# Mutating a helical minibinder against an Actinokineospora single-stranded DNA-binding protein

The site on this Actinokineospora single-stranded DNA-binding protein mixes two kinds of chemistry. Its strands and loops expose valines and a phenylalanine, which favor burial, close to arginines and aspartates, which are costly to take out of water without a polar partner. A binder has to accommodate both on one surface.

Target sequence: MFETLVTMAGRLVDDPVQRRTGDGTVWARFRLVSTERRYDAEIADWVDGNVMFVSVHCWRTVGRNALSTLKRNDPVIVHGRMRIYGQTTELADNRDVQIDAYHLGLDLSRCDDVVRSAATEHAALAAVA

The starting design is a 63-residue minibinder that meets the site with two helices.

Starting sequence: GHEEEEEEEDEEELKRMRKNMEEFIEEEIKKGGLSDEQVKRMYKAMENFIESQAEDMRRRRRQ

All structures and outcomes here are computed rather than measured, with each change in binding reflecting how a structure prediction model rates that variant's interface. Each round mutates the parent, meaning the best design so far, and is judged against it.

## Round 1: Ser52Asn

Ser52, on the binder's second helix, rests against target Asn94 and Asp96. Replacing it with asparagine is predicted to be harmless but no improvement, so the parent stays. Asn52 lies against target Arg95 and Asp96 and hydrogen-bonds to the Arg95 backbone, while binder Glu23 loses its backbone hydrogen bond to target Arg72. The gain and loss may offset each other.

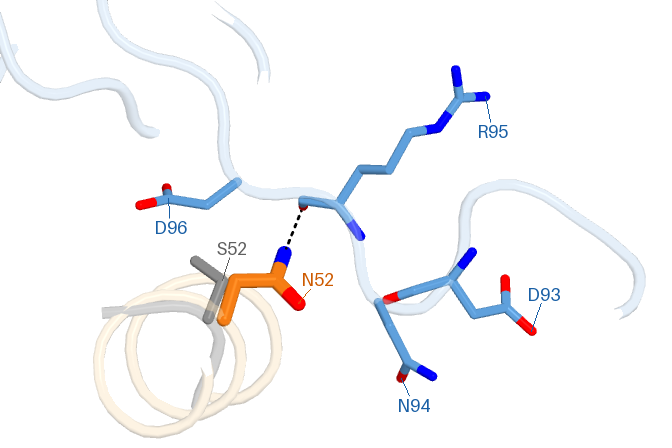
Ser52Asn beside target Asp93, Asn94, Arg95 and Asp96, with the old side chain in gray, the new one in orange and target residues in blue. Throughout, dashed lines are the polar contacts of just the one model drawn; some don't hold up in repeat predictions, and the text doesn't count them.

## Round 2: Arg59Ile

Arg59, late in the second helix, only grazes target Tyr85 and Gly86. The isoleucine variant is expected to bind about as well as the parent and is not kept. Ile59 finds no lasting partner, and the backbone hydrogen bond from binder Glu23 to target Arg72 again disappears. Neither that bond nor the binder's arginine seems to contribute much.

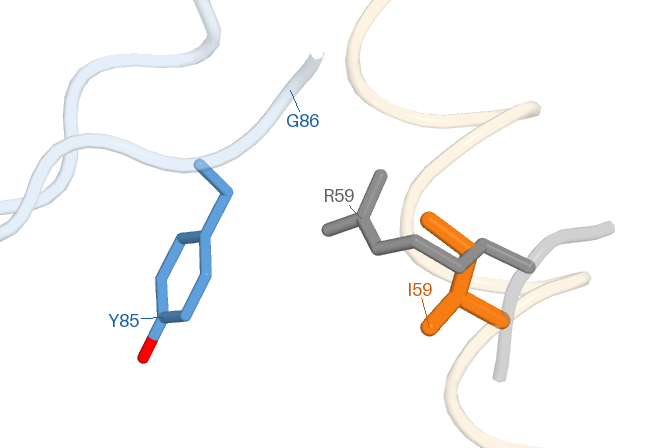
Arg59Ile with target Tyr85 and Gly86.

## Round 3: Gln53Ile

Gln53, on the second helix, hydrogen-bonds to target Asp96. Isoleucine leaves predicted binding essentially unchanged, and the parent stands. The new side chain cannot form hydrogen bonds and merely brushes target Arg31, Ser55 and Asp96, which suggests that the glutamine's bond is worth little.

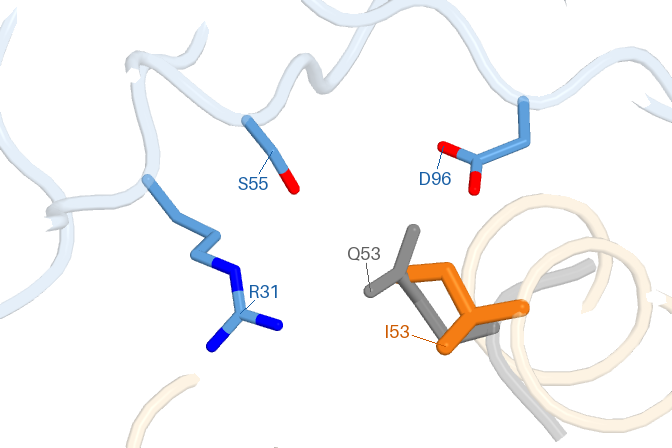
Gln53Ile near target Arg31, Ser55 and Asp96.

## Round 4: Glu23Asp

On the first helix, Glu23 holds target Arg72 through a salt bridge and a backbone hydrogen bond. Shortening it to aspartate is predicted to be harmless, with no gain to carry forward. Asp23 scarcely reaches the arginine, and binder Ser52 parts from target Asn94. The salt bridge appears dispensable, perhaps because water competes well for charges on a loop.

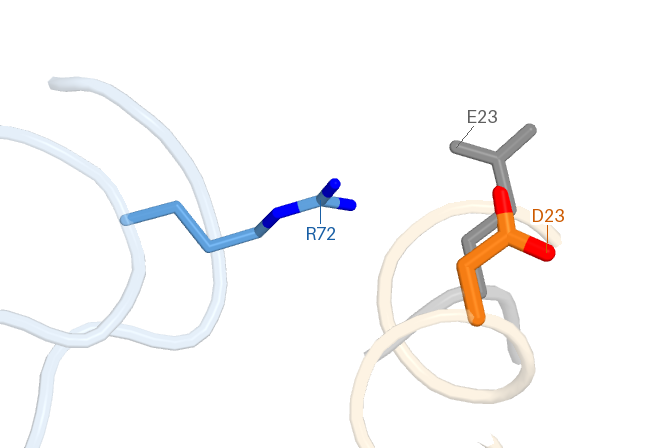
Glu23Asp opposite target Arg72.

## Round 5: Ala45Gly

Ala45, on the second helix, sets its methyl group against target Val51 and Phe53. With glycine there, the design is expected to be a weaker binder and is dropped. The model cannot place it reliably, so its contacts are unknown. Glycine removes a nonpolar contact and also tends to destabilize helices, and either effect could be responsible.

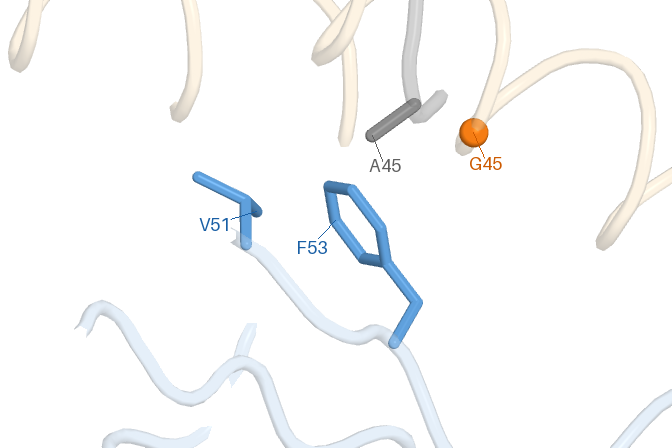
Ala45Gly with target Val51 and Phe53.

## Round 6: Phe49Ile

The ring of Phe49, a helical turn beyond binder Ala45, lies against target Arg31, Phe53 and Val54. The mutation to isoleucine is predicted to be harmful, so phenylalanine remains. No dependable bound arrangement emerges. Hydrophobicity alone is probably insufficient here, since a flat ring can cover an arginine and a neighboring aromatic in a way that a short, branched chain cannot.

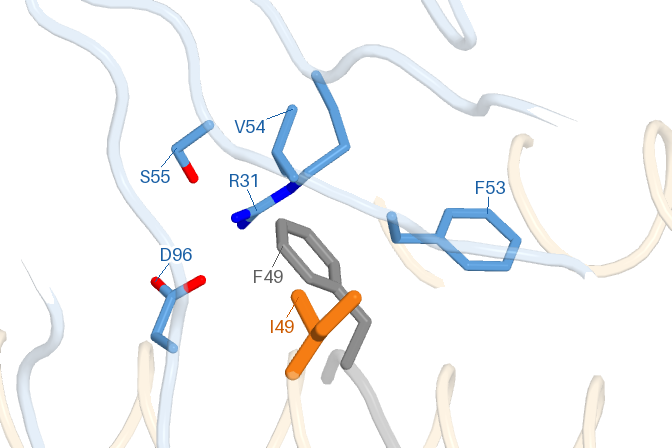
Phe49Ile among target Arg31, Phe53, Val54, Ser55 and Asp96.

## Round 7: Glu13Asp/Met46Lys/Phe49Ile

Glu13, on the first helix, forms salt bridges with target Arg19, Arg29 and Arg31. On the second, Met46 skims target Phe53, and Phe49 covers target Arg31, Phe53 and Val54. Together the mutations give what is expected to be a weaker binder, and none is kept.

The variant's position on the target is uncertain. Phe49Ile is already unfavorable alone and could account for the result, leaving the effects of the shorter acid and the added lysine unresolved.

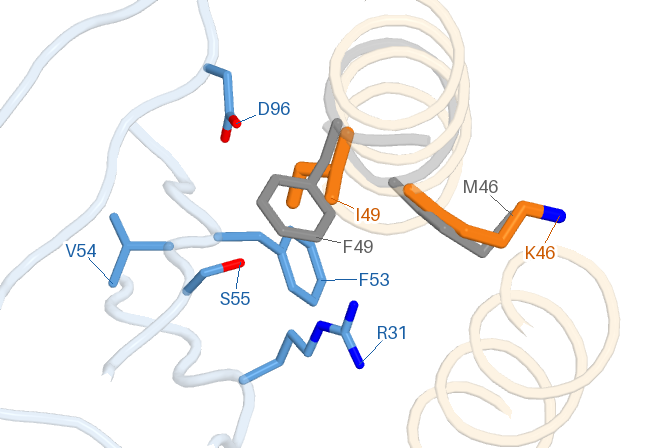
Phe49Ile and Met46Lys laid onto the parent's pose, with target Arg31, Phe53, Val54, Ser55 and Asp96.

## Round 8: Gln53Asn

Binder Gln53, hydrogen-bonded to target Asp96, keeps its amide but loses a methylene. This is predicted to be helpful, and the variant becomes the parent. Asn53 hydrogen-bonds to target Arg31 and Ser55, so the shorter side chain may present its amide at a better distance for these strand residues.

The binder also shifts. Its Asp10 gains a salt bridge with target Arg19, and its Asn20 trades contact with target Asp14 for a hydrogen bond to the Val13 backbone. Against that, binder Glu13 approaches the like-charged Asp14, binder Phe24 leaves Val13, and binder Glu23 loses its backbone bond to target Arg72. The benefit may belong to the whole rearrangement.

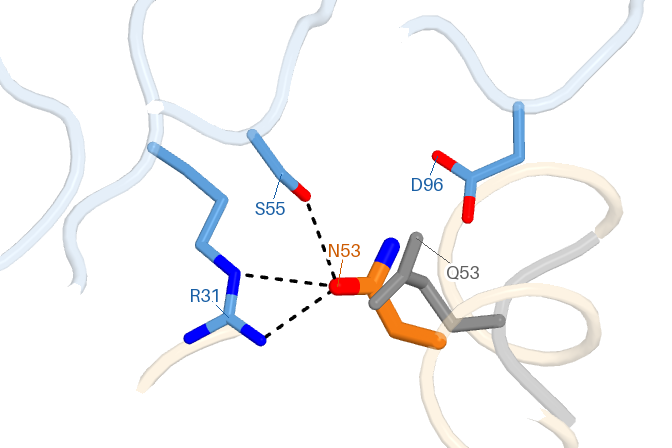
Gln53Asn with target Arg31, Ser55 and Asp96.

## Round 9: Phe24Arg

In the new parent, Phe24 on the first helix leans on target Arg11 and Val33. Arginine is predicted to be very harmful and is discarded. The model finds no convincing placement for the variant. A likely cause is that the mutation removes a nonpolar cover from the valine while bringing positive charge near Arg11.

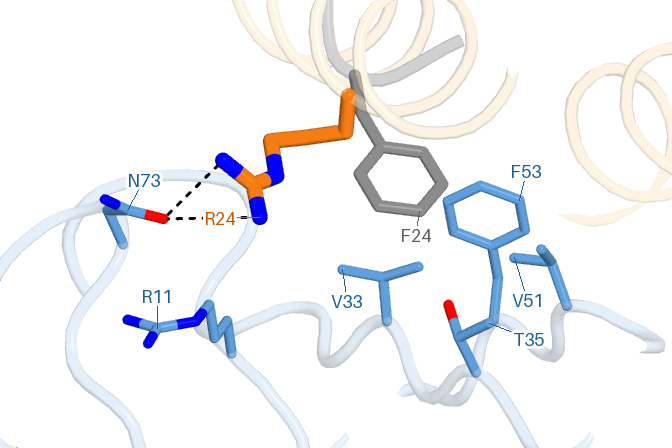
Phe24Arg amid target Arg11, Val33, Thr35, Val51, Phe53 and Asn73.

## Round 10: Met21Ile

Met21, on the first helix, touches target Phe53. The isoleucine variant is expected to be a stronger binder and takes over as parent. Ile21 retains that contact and also reaches target Val13. Its compact, branched side chain plausibly fills the space between them with less flexibility to lose than methionine.

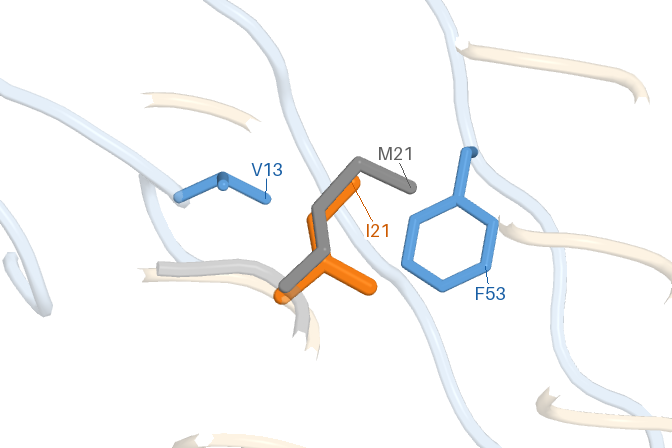
Met21Ile beside target Val13 and Phe53.

## Round 11: Glu9Asp/Asn20Arg/Ser52Ala

On the first helix, Glu9 pairs with target Arg19, while Asn20 contacts target Val13 and Arg72, hydrogen-bonding to the valine's backbone and to the arginine. Ser52, on the second, touches and hydrogen-bonds to target Asp96. The combination is predicted to be strongly harmful, and the parent is retained.

Asp9 has no stable partner, Ala52 touches Asp96 without the hydrogen bond, and Arg20 pairs with target Asp14 but sits near the positive Arg72. The binder moves, losing its Asp10 and Glu23 salt bridges and the bond from its Asn53 to target Ser55. Binder Phe24 regains Val13, and binder Glu28 pairs with target Arg11, though binder Lys31 brings a like charge near that arginine. A disrupted polar network probably explains the loss, but no single mutation can be blamed.

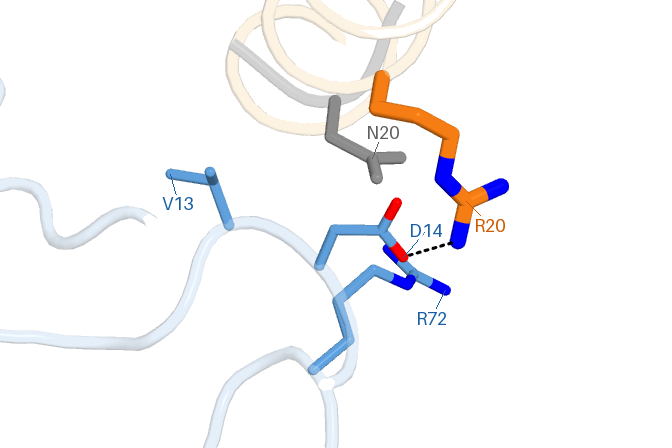
Asn20Arg with target Val13, Asp14 and Arg72.

## Round 12: Phe49Ile

Binder Phe49 still lies on target Arg31, Phe53 and Val54, now in a parent carrying Ile21 and Asn53. With isoleucine, this design is expected to be a much weaker binder and is set aside. Again there is no trustworthy pose, suggesting that the gains elsewhere cannot substitute for the ring.

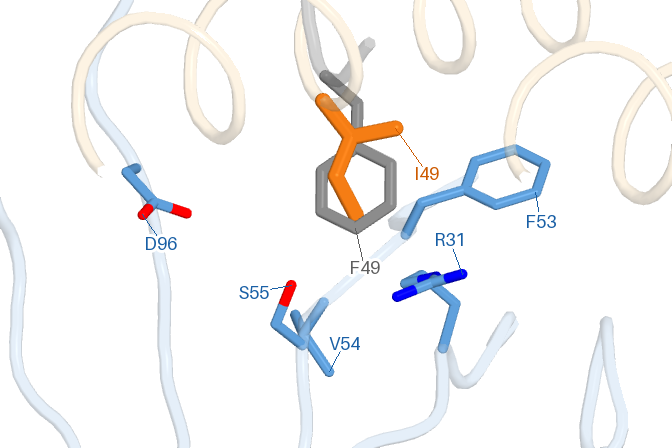
Phe49Ile near target Arg31, Phe53, Val54, Ser55 and Asp96.

## Round 13: Phe49Trp/Asn53Asp/Arg59Lys

These mutations all fall on the second helix, where Phe49 contacts target Arg31, Phe53 and Val54, Asn53 hydrogen-bonds to target Ser55, and Arg59 brushes target Tyr85. The set is predicted to be very harmful and is not adopted.

In a shifted pose, Trp49 meets target Val13, Arg31 and Phe53, and Asp53 forms salt bridges with target Arg19, Arg29 and Arg31. Binder Phe24 gains target Arg11, Val13 and Asn73, but binder Glu9 and Asp10 lose Arg19, and binder Glu13 loses Arg29. The new acid may compete with the first helix for the arginines, or the larger ring may displace the binder; this variant cannot separate the two.

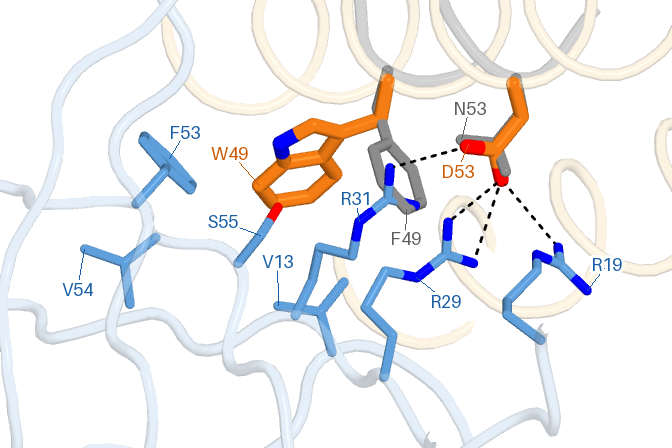
Phe49Trp and Asn53Asp, with the old binder laid onto the new pose, near target Val13, Arg19, Arg29, Arg31 and Phe53.

## Round 14: Asn53Tyr

Binder Asn53, the hydrogen-bond partner of target Ser55, becomes tyrosine. A far weaker binder is expected, so asparagine stays. The model settles on no reliable complex. Since glutamine and isoleucine perform alike here in the starting design, the size of the loss points toward the ring's bulk more than a missing hydrogen bond alone.

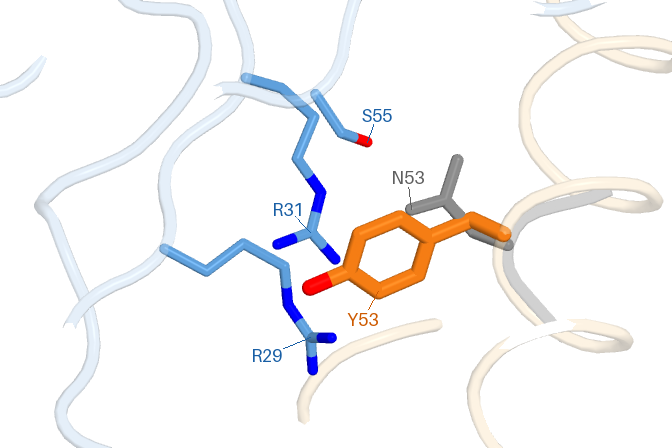
Asn53Tyr laid onto the parent's pose, with target Arg29, Arg31 and Ser55.

## Round 15: Glu13Arg

Binder Glu13 is salt-bridged to target Arg19, Arg29 and Arg31. Reversing its charge is predicted to be severely harmful, and the parent is unchanged. The variant cannot be positioned with confidence, most likely because attraction to the arginine cluster turns into repulsion.

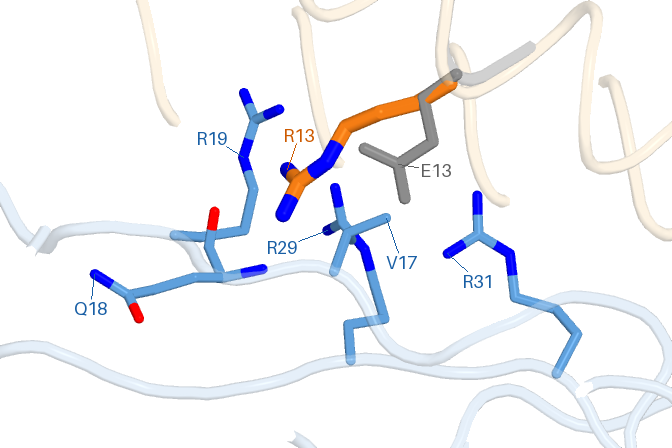
Glu13Arg laid onto the parent's pose, with target Val17, Gln18, Arg19, Arg29 and Arg31.

## Round 16: Met17Leu/Glu28Tyr/Ser52Asn

On the first helix, Met17 rests on target Arg31 and Glu28 hardly reaches target Arg37. Ser52, on the second, touches and hydrogen-bonds to target Asp96. The mutations are jointly predicted to be helpful, and all pass into the parent.

Leu17 keeps the Arg31 contact, and Asn52 stays against Asp96 without the hydrogen bond. Tyr28 now spreads over target Thr35, Asp48 and Val51. That added surface is a plausible source of the gain, especially as Ser52Asn alone is neutral in the starting design, but the tyrosine's contribution is not isolated.

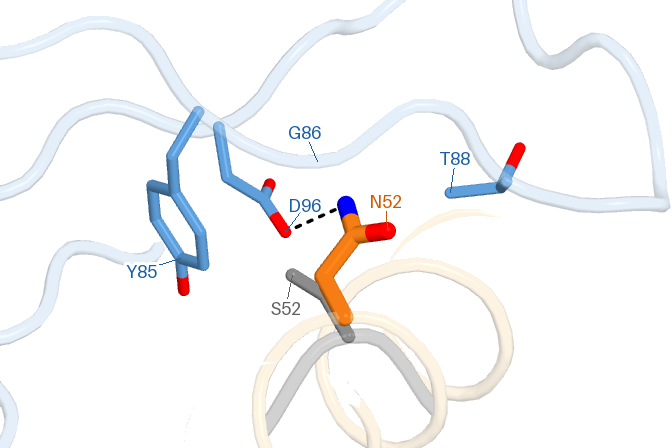
Ser52Asn with target Tyr85, Gly86, Thr88 and Asp96.

## Round 17: Asp10Tyr/Ile21Trp/Ala45Met

Binder Asp10 pairs with target Arg19, binder Ile21 contacts target Val13 and Phe53, and binder Ala45 meets the same phenylalanine from the second helix. Enlarging them together is expected to give a much weaker binder, which is not kept. No credible pose is available to explain it. Crowding around target Phe53 and loss of the salt bridge are both reasonable suspects.

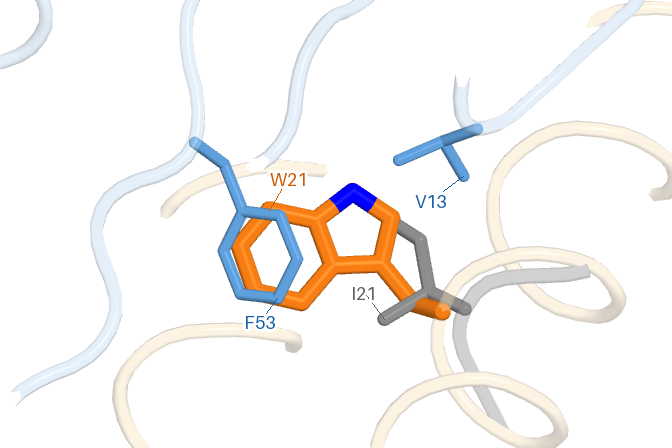
Ile21Trp laid onto the parent's pose, beside target Val13 and Phe53.

## Round 18: Glu26Gln

Glu26, on the first helix, has no persistent contact with the target. Neutralizing it is predicted to be harmless without being helpful, so the parent stands. Gln26 is equally unengaged, as fits a solvent-facing position. A salt bridge appears between binder Lys31 and target Asp48, with no evident benefit.

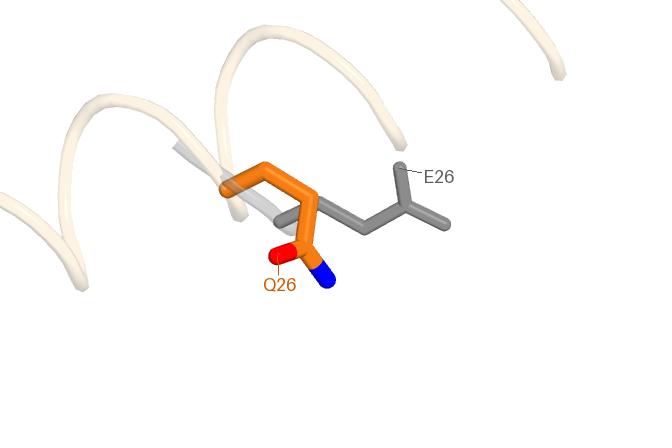
Glu26Gln, with no target residue close enough to be drawn.

## The resulting design: Met17Leu/Met21Ile/Glu28Tyr/Ser52Asn/Gln53Asn

The best design overall comes from round 16 and includes the mutations of rounds 8 and 10. It is expected to be a far stronger binder than the starting design, and its interface is modelled with confidence.

Final sequence: GHEEEEEEEDEEELKRLRKNIEEFIEEYIKKGGLSDEQVKRMYKAMENFIENNAEDMRRRRRQ

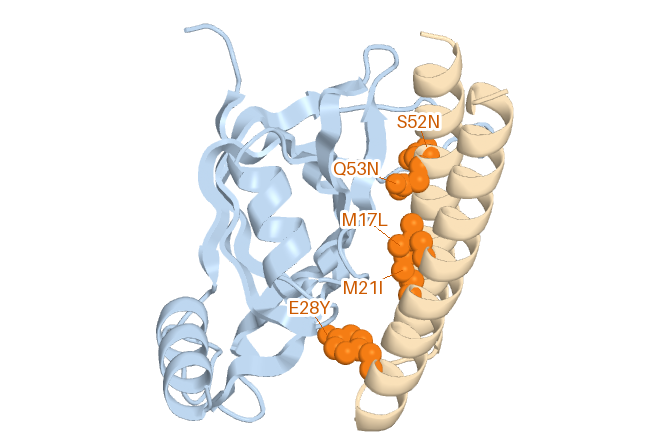
The whole final complex, with the target in pale blue, the binder in pale orange and side chains that differ from the start as orange spheres.

## What this target wants from a binder

The predictions favor a closely fitted nonpolar center over target Phe53 and the nearby valines. On the binder, that means phenylalanine at 49 and 24, a compact branched residue at 21 and alanine at 45. Leu17 on target Arg31 and Tyr28 over target Thr35, Asp48 and Val51 extend this surface, although they are supported only as part of a combination.

Beside that center, the predictions favor acids on the first helix: Glu13 facing target Arg19, Arg29 and Arg31, with binder Glu9 and Asp10 also engaging Arg19. Binder position 53 does best with a short, neutral amide that reaches target Arg31 and Ser55. Binder positions 23, 26, 52 and 59 tolerate the single mutations tried.

The predictions argue against arginine at binder position 13 or 24, isoleucine at 49, glycine at 45 and tyrosine at 53. Extra bulk at 21, 45 or 49 and new charges at 20 or 53 are also suspect, though tested only alongside other mutations. A new salt bridge is no assurance of better predicted binding when the binder shifts and gives up existing ones.